An arginine on a loop of a bacterial SnoaL-like domain-containing protein marks the site studied here, which also takes in a neighbouring strand and helix. The binder is an antibody Fv. All structures and binding outcomes below are computed predictions, not measurements.

Target sequence: MTDQTREPARAPEALAALFNRRANAGDVEGLVALYEPDAVLAAGRVVATGHAEIRTFYADLLARKSDFPAPETPPPLRNGALAMTFARLPNGAFSVEVAREQADGTWLWAIDQLKLAPPKS

Starting design: VH: QITLKESGPTLVKPTQTLTLTCTFSGFSVTTPFMAVSWIRQPPGKALEWLALINYKGKTENNPSLKSRLTVTKDTSKNQVVLTMTNMDPVDTATYYCARLTSVFIIDYWGQGTLVTVSS VL: DIQMTQSPSSLSTSVGDRVTITCRASQGIGDFLAWYQQKPGKAPKLLIYEGNMLLSGVASRFSGSGSGTDFTFTISSLQPEDVATYFCQQYDEIPFTFGQGTKLEIK

Here is the predicted structure of the unmutated complex.
């Protein structure tokens, strides 16, 4: 039974779609579950390390925003058990992630750089 | 339901120390990244950020007032306390406590309490 | 400290009109700018964060734009309940600083 177990990402490409679906569903724990337990999430000036800090970040985000348009996702760059994944948001902002293949063949984000800031002018 | 409420004296004399308490519910200051901030607004003037205290107990004070401000928390009572020394009539303002998100957006404010500083 | 300068300081216009308020930062703040509405005797209410992100539950007639130093807040069609003072606030660096406010009234 999978009602307490969410569908895992079976390829690095699947992570962004699961993220988008879970964000639109308001599923904070489902978003956290896309990350390795010790993953690092950078969001502007905030660096969240580990599930507890990542959970707070997404709980705050989902409290203030309820509509997450589907991102444009170029193909990942994969080297064995590592993949670099990308998302281009509708506002032009850009995210880059490092995904890692787990022992069971599923994929989780190890590093996530959300919304890269443009260079200061 | 997230709420914050300020309490304390509404009248203080010049040179006295002001102590205000923020009592809140619906969140904990021990949750990672949570912070409570103090902001004031003199009558008819702009808001002025005073200080914050975060989940680790780290404080940040407005540099223009830093030697006058102390912020502490009591996690068991869901309270944050502002102490401001050497009050002057220019410090007359409505004082707010407010919650900061993990990205420093102020999303919930208390109702505010007017503190008047006069002889 | 980053100074935030709003324009105009007051504005009187008619129901249904488009309202535009500007906010200028004394240095680049990226998109770390919020807009608040404050009615007399009440605490400020957050409307917009990240320069242009409408807070969930806020009416769609409110919008924001800009980045860097120049920001704009717009009410597309003024309603009677929008009578208030509006403030911008930067949260790029401590101390966080606010604009002086724009008092909006209906003719």
């Amino acid at each position: 039974m999978t009602d307490q177990t969410r569908e895992p990402a079976r390829a690095p490409e699947a992570l962004a779609a699961l993220f988008n679906r879970r964000a639109n569903a308001g599923d904070v724990e489902g978003l956290v579950a896309l990350y390795e337990p010790d993953a690092v999430l950078a969001a502007g000036r905030v660096v969240a390390t580990g599930h507890a800090e990542i959970r707070t970040f997404y709980a705050d985000l989902l409290a203030r925003k309820s509509d997450f348009p589907a991102p444009e996702t170029p193909p990942p760059l994969r080297n064995g058990a590592l993949a670099m994944t990308f998302a281009r948001l509708p506002n032009g902002a850009f995210s880059v992630e490092v995904a890692r293949e787990q022992a069971d063949g599923t994929w989780l984000w190890a590093i996530d750089q959300l919304k890269l800031a443009p260079p200061k002018s | 339901q997230i709420t914050l409420k300020e309490s304390g004296p509404t009248l203080v004399k010049p040179t006295q120390t002001l102590t205000l308490t923020c009592t809140f519910s619906g969140f904990s200051v021990t949750t990672p990244f949570m912070a409570v901030s103090w902001i004031r607004q003199p009558p008819g003037k702009a808001l002025e950020w005073l200080a914050l205290i975060n989940y680790k107990g780290k404080t940040e004070n407005n540099p223009s007032l830093k030697s006058r401000l102390t912020v502490t928390k009591d996690t068991s009572k869901n309270q944050v306390v502002l102490t401001m020394t050497n009050m002057d009539p220019v410090d007359t303002a409505t004082y707010y406590c407010a919650r900061l998100t993990s990205v420093f957006i102020i999303d919930y404010w208390g109702q505010g309490t007017l503190v008047t500083v006069s002889s | 400290d980053i100074q935030m300068t709003q324009s105009p300081s007051s504005l009187s216009t008619s129901v249904g009109d488009r309202v535009t308020i500007t906010c200028r930062a004394s240095q680049g703040i990226g998109d770390f700018l919020a807009w608040y509405q404050q009615k007399p005797g009440k605490a400020p209410k957050l409307l917009i964060y990240e320069g242009n992100m409408l807070l969930s539950g806020v009416a769609s007639r409110f919008s924001g734009s800009g980045s860097g130093t120049d920001f704009t807040f717009t009410i597309s069609s003024l309603q009677p309940e929008d009578v208030a003072t509006y403030f911008c606030q930067q949260y790029d660096e401590i101390p966080f600083t606010f604009g002086q406010g724009t008092k909006l009234e209906i003719k």

Numbering is sequential along each chain, without an antibody scheme. Binder residues are marked heavy or light, and all others belong to the target.

## Heavy P32->Q

What happens when glutamine replaces the proline in CDR-H1? The swap is predicted to diminish binding sharply. Heavy P32 rests against target E53, but the variant cannot be placed reliably on the target, so there are no new contacts to explain the loss. The starting sequence remains the working design.

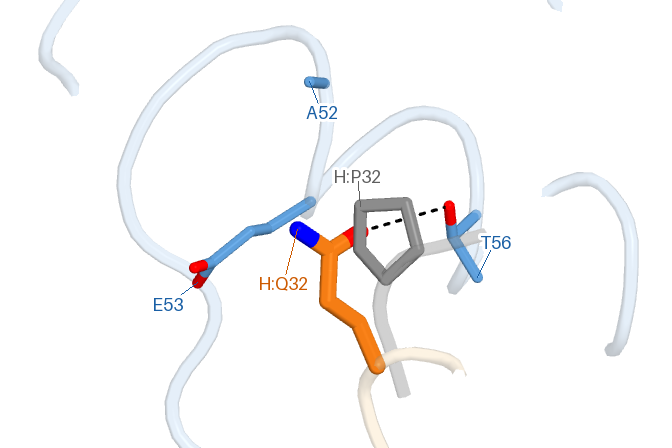
Heavy P32->Q is shown with the old side chain in gray, the new one in orange and target A52, E53 and T56 in blue. Dashes in these pictures mark polar contacts in a single prediction; only those that persist from model to model count as bonds in the text.

## Light M53->E

How does glutamate compare with methionine in CDR-L2? It is predicted to be beneficial, and it joins the working design. Methionine lies against target K65, whereas glutamate only grazes it, and heavy V103 loses its packing with F57. The gain may therefore come from placing a negative charge near the lysine, since opposite charges attract even without close contact.

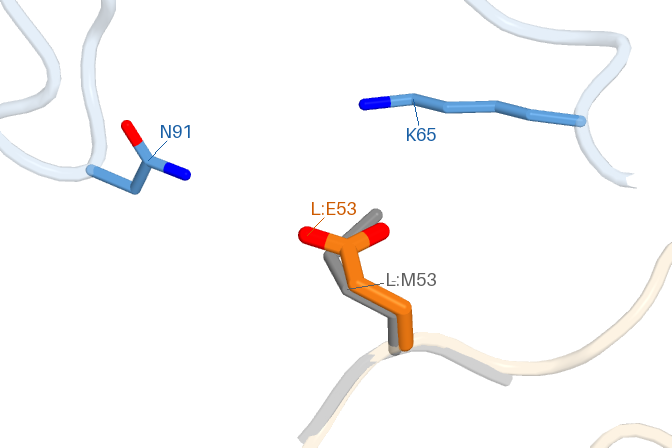
Light M53->E is shown with target K65 and N91.

## Heavy V103->D

What does a negative charge do in CDR-H3? This swap is predicted to boost binding and is carried forward. Valine only brushes R45, V46, F57 and R64. Aspartate settles against R45, forms a salt bridge with it and adds a hydrogen bond from its own backbone. That pairing seems to outweigh two costs at target D60: heavy S102 loses a backbone hydrogen bond, and heavy D107 brings a like charge close.

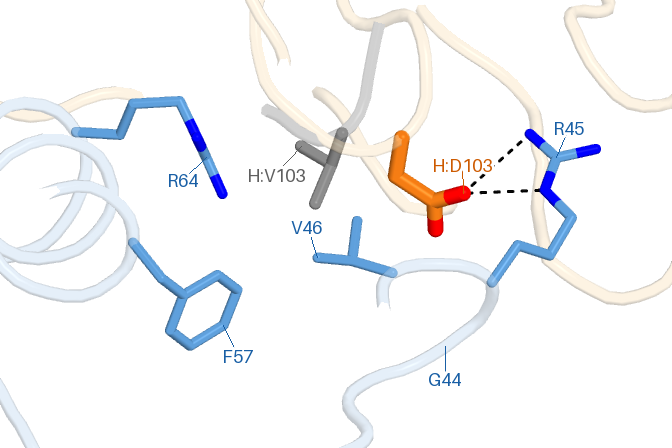
Heavy V103->D appears with target G44, R45, V46, F57 and R64.

## Light Y91->H

Can histidine stand in for tyrosine in CDR-L3? The variant is predicted to be deleterious and is set aside. Both residues hydrogen-bond to R45 through their backbone, and heavy D103 and heavy F104 even gain contacts with that arginine. The contacts do not account for the decline.

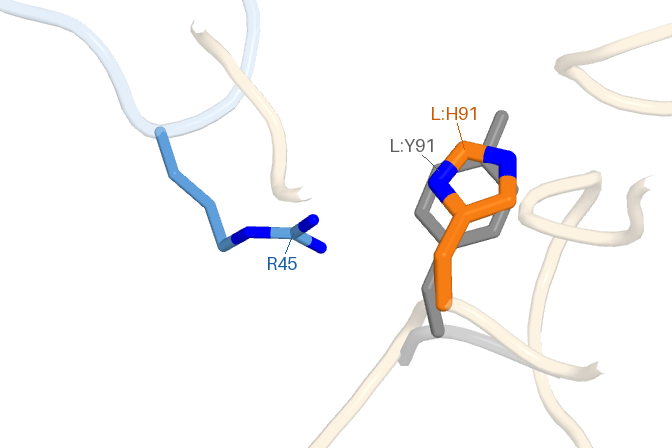
Light Y91->H is drawn with target R45.

## Light G28->V

Does it matter if a glycine in CDR-L1 gains a side chain? The change is predicted to be neutral, and glycine stays. It just skims target S121, while valine makes no lasting contact. The position is probably too peripheral to contribute much.

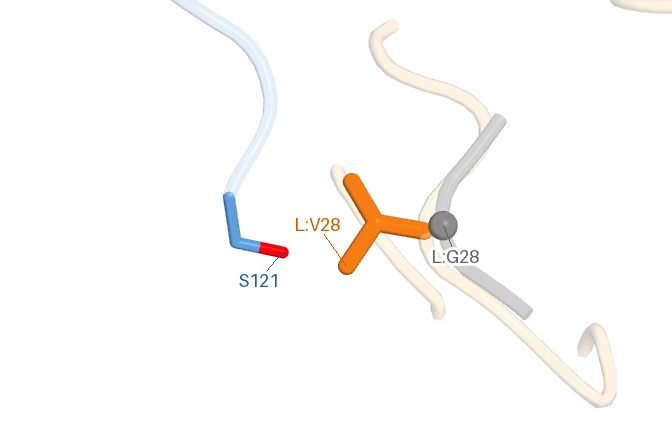
Light G28->V is shown with target S121.

## Heavy P32->V

How does valine fare in place of the CDR-H1 proline? Predicted binding is about the same, so the working design keeps proline. Both residues sit against target E53 and T56. Taken with the glutamine result, this suggests that a compact nonpolar side chain matters more here than the proline ring itself.

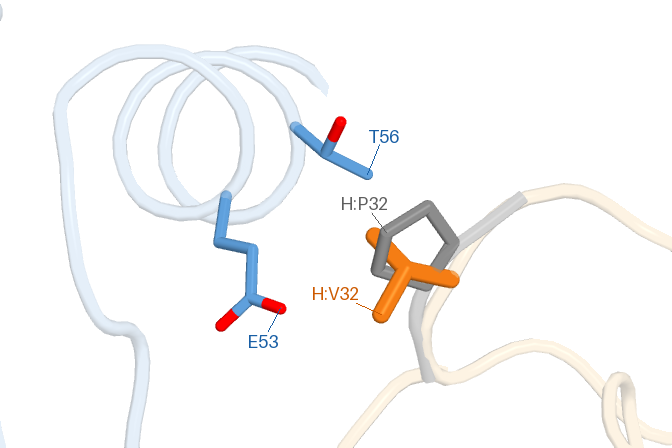
Heavy P32->V appears with target E53 and T56.

## Heavy F33->N

What follows when a small amide replaces the phenyl ring in CDR-H1? The swap is predicted to be strongly deleterious. Phenylalanine spans V46, V47 and A48 on the target's strand and E53 on its helix, and asparagine keeps only the last of these. Heavy D103 also loses part of its hold on R45. The nonpolar strand residues likely need a broad hydrophobic partner.

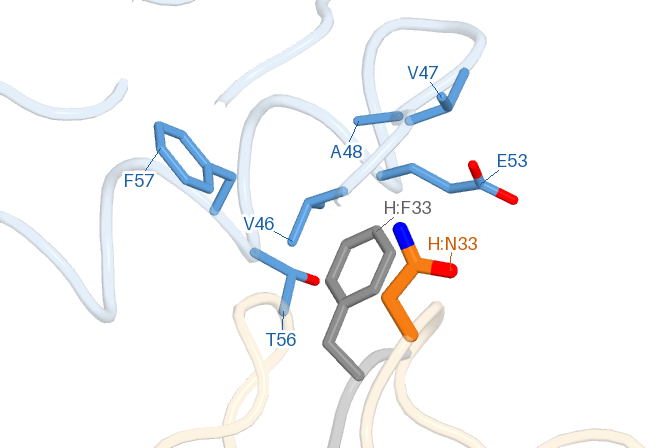
Heavy F33->N is drawn with target V46, V47, A48, E53, T56 and F57.

## Heavy I105->Q

Is glutamine a match for isoleucine in CDR-H3? It is predicted to diminish binding greatly. Isoleucine presses against R64, which glutamine hardly reaches. At R45, heavy D103 loses its packing and light D92 loses a salt bridge. Arginine has a hydrocarbon stem beneath its charged tip, which may be why a nonpolar neighbour suits R64.

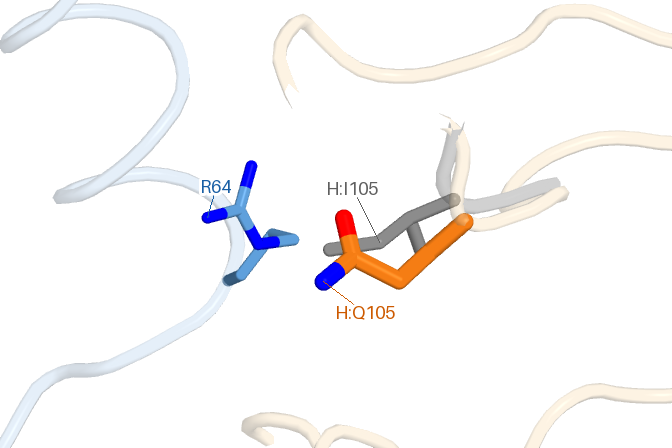
Heavy I105->Q is shown with target R64.

## Heavy T101->Y

What comes of enlarging this CDR-H3 threonine to tyrosine? The variant is predicted to be deleterious. Either side chain lies against D60, but with tyrosine the adjacent heavy S102 loses its hydrogen bond to that aspartate. The ring may disturb the loop's fit, and new hydrogen bonds elsewhere, to R45 and R64, apparently do not compensate.

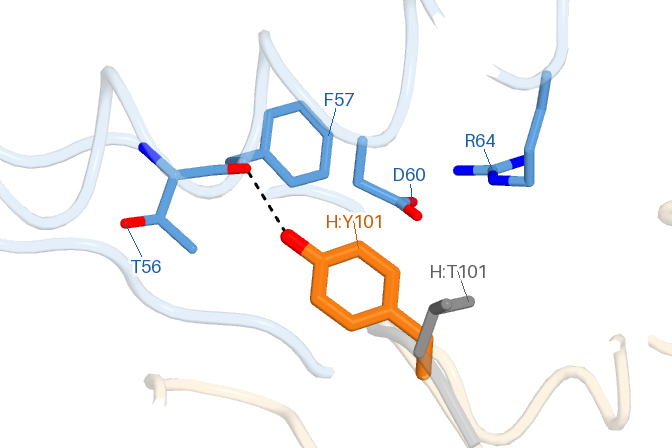
Heavy T101->Y appears with target T56, F57, D60 and R64.

## Light F32->Y

What difference does one hydroxyl group make in CDR-L1? It is predicted to boost binding, and tyrosine enters the working design. Both rings lie against R45, so the contacts leave the gain unexplained. One possibility is that tyrosine preserves the attraction between ring and cation while better suiting the polar surroundings.

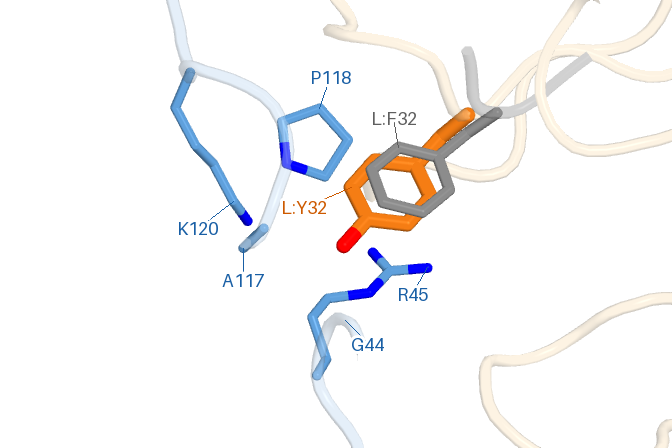
Light F32->Y is drawn with target G44, R45, A117, P118 and K120.

## Light Y49->T

How does the design respond to threonine in place of a framework tyrosine? The swap is predicted to diminish binding. Tyrosine leans on R64, whereas the shorter threonine has no stable target contact, and light S56 stops packing against R64 too. Although outside the CDRs, this ring appears to help seat the arginine.

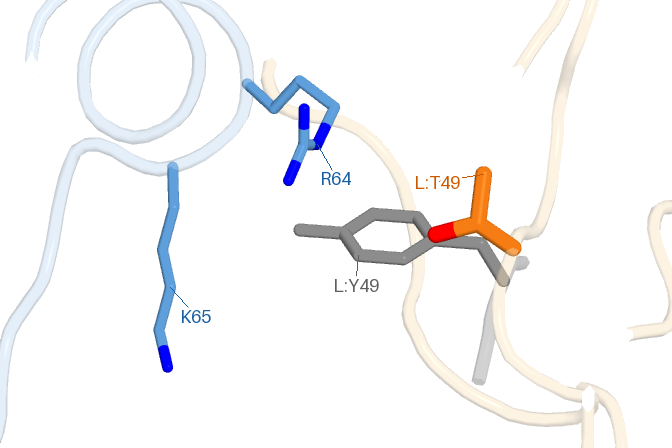
Light Y49->T is shown with target R64 and K65.

## Light Y32->I

Will a branched aliphatic side chain serve in place of the CDR-L1 tyrosine? Isoleucine is predicted to be deleterious. The ring's close contact with R45 dwindles to a faint touch, and heavy D103 loses its packing with V46. Hydrophobicity alone seems insufficient, perhaps because arginine's flat charged group pairs better with an aromatic face.

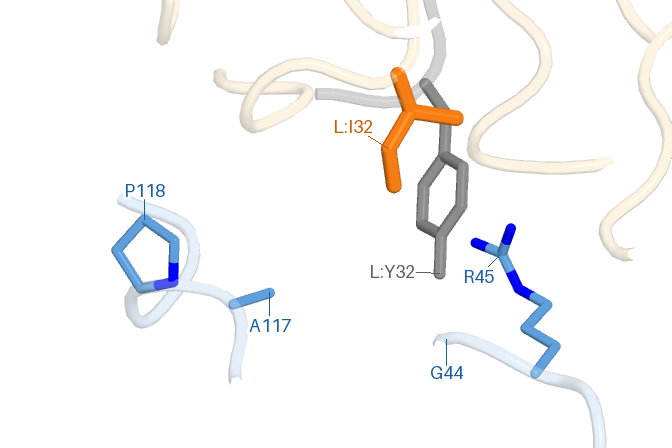
Light Y32->I appears with target G44, R45, A117 and P118.

## Heavy T101->R

What does a positive charge do in CDR-H3? Here it is predicted to diminish binding. In the working design, threonine touches D60 and hydrogen-bonds to it. Arginine trades that bond for a salt bridge, but also runs up against the positive R64. Repulsion may offset the new pairing, and the tyrosine result suggests that bulk is itself a problem at this position.

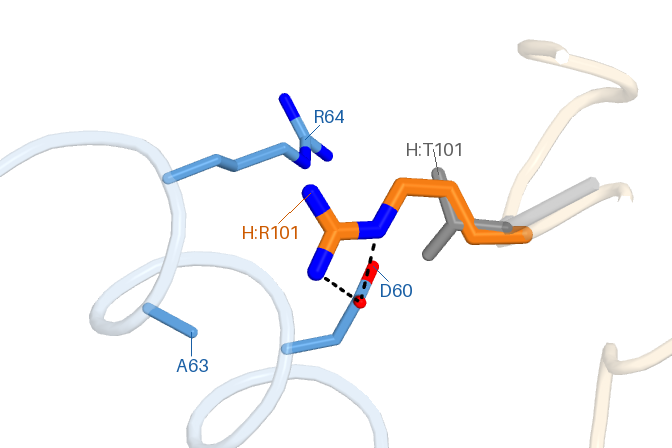
Heavy T101->R is drawn with target D60, A63 and R64.

## Light L55->W

How does tryptophan compare with leucine in CDR-L2? The variant is predicted to be severely deleterious. Both residues contact R64, and the other changes are shifts around T56 and an added hydrogen bond from light Y32 to the R45 backbone. These do not explain so large a loss, though the bulky indole may crowd its neighbours.

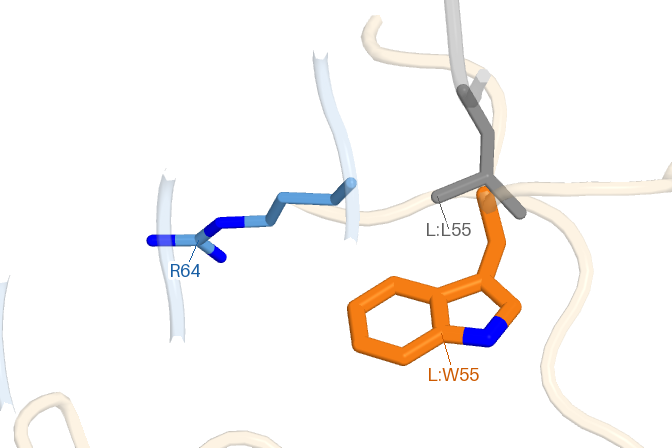
Light L55->W is shown with target R64.

## Light Y32->K

What if lysine takes the place of the CDR-L1 tyrosine? That swap is predicted to diminish binding. The ring's contact with R45 disappears, lysine finds no consistent partner, and heavy D103 no longer nestles against R45 and V46. Losing the ring is a likely cause, possibly compounded by a positive charge near the arginine.

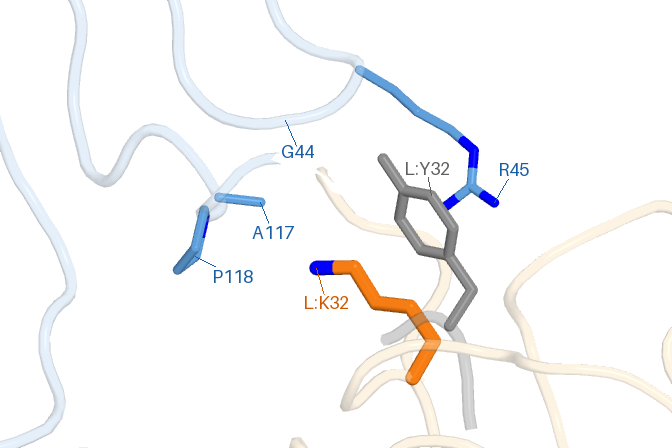
Light Y32->K appears with target G44, R45, A117 and P118.

## Light Y32->E

And how does glutamate fare at the same position? It too is predicted to be deleterious, so tyrosine stays. Glutamate replaces the ring's packing with a salt bridge to R45, but heavy D103 loses its backbone hydrogen bond to that arginine and its close fit against R45 and V46. With one acid already present, R45 seems better served by a ring than by another.

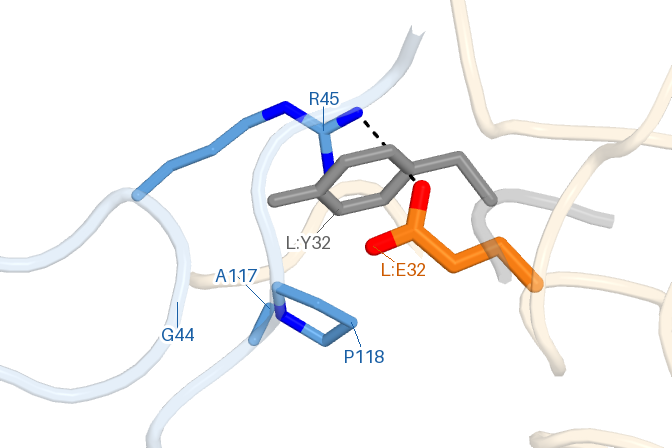
Light Y32->E is drawn with target G44, R45, A117 and P118.

## Heavy F33->I

Can isoleucine do the job of the CDR-H1 phenylalanine? It is predicted to diminish binding steeply. Isoleucine contacts E53, T56 and F57 on the target's helix but gives up V46, V47 and A48, and heavy S102 loses its hydrogen bond to D60. Asparagine forfeits the same strand contacts, which suggests that the ring's reach and shape matter beyond its hydrophobicity.

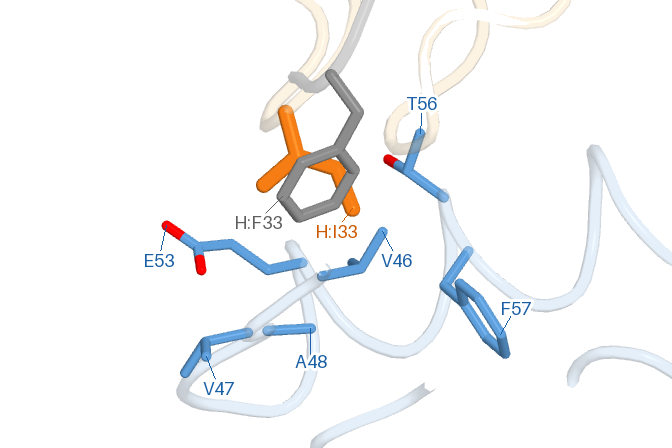
Heavy F33->I is shown with target V46, V47, A48, E53, T56 and F57.

## What the predictions favor

The best design of the series carries heavy V103->D and light F32->Y/M53->E. Together these swaps are predicted to boost binding greatly over the start, and the interface is modelled with moderate confidence.

Final design: VH: QITLKESGPTLVKPTQTLTLTCTFSGFSVTTPFMAVSWIRQPPGKALEWLALINYKGKTENNPSLKSRLTVTKDTSKNQVVLTMTNMDPVDTATYYCARLTSDFIIDYWGQGTLVTVSS VL: DIQMTQSPSSLSTSVGDRVTITCRASQGIGDYLAWYQQKPGKAPKLLIYEGNELLSGVASRFSGSGSGTDFTFTISSLQPEDVATYFCQQYDEIPFTFGQGTKLEIK

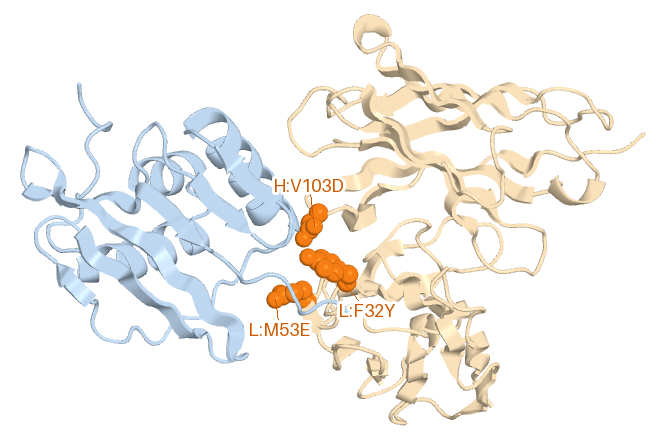
The whole final complex is shown with the target in pale blue, the binder in pale orange and the side chains that differ from the start as orange spheres.

The predictions favor a binder that treats the target's two arginines differently. R45 is best met by an acid at heavy 103 and an aromatic ring, preferably tyrosine, at light 32, supported by backbone hydrogen bonds from light Y91 and light D92. R64 prefers close packing from heavy I105, light Y49 and light L55, with a backbone hydrogen bond from light S56.

Acids also suit the target's lysines: in the final model, light E50 forms a salt bridge with K115 and light E53 with K65. The strand from V46 to A48 favors phenylalanine at heavy 33. The helix favors compact residues, with proline or valine at heavy 32, and heavy T101 and heavy S102 hydrogen-bonding to D60.

The largest predicted losses come from removing the ring at heavy 33, placing glutamine at heavy 32 or heavy 105, and enlarging light 55 to tryptophan. Bulky residues at heavy 101 and the tested replacements for the tyrosines at light 32, 49 and 91 are also disfavored. A new salt bridge is not enough in itself, and is best avoided where it displaces good packing or crowds the site.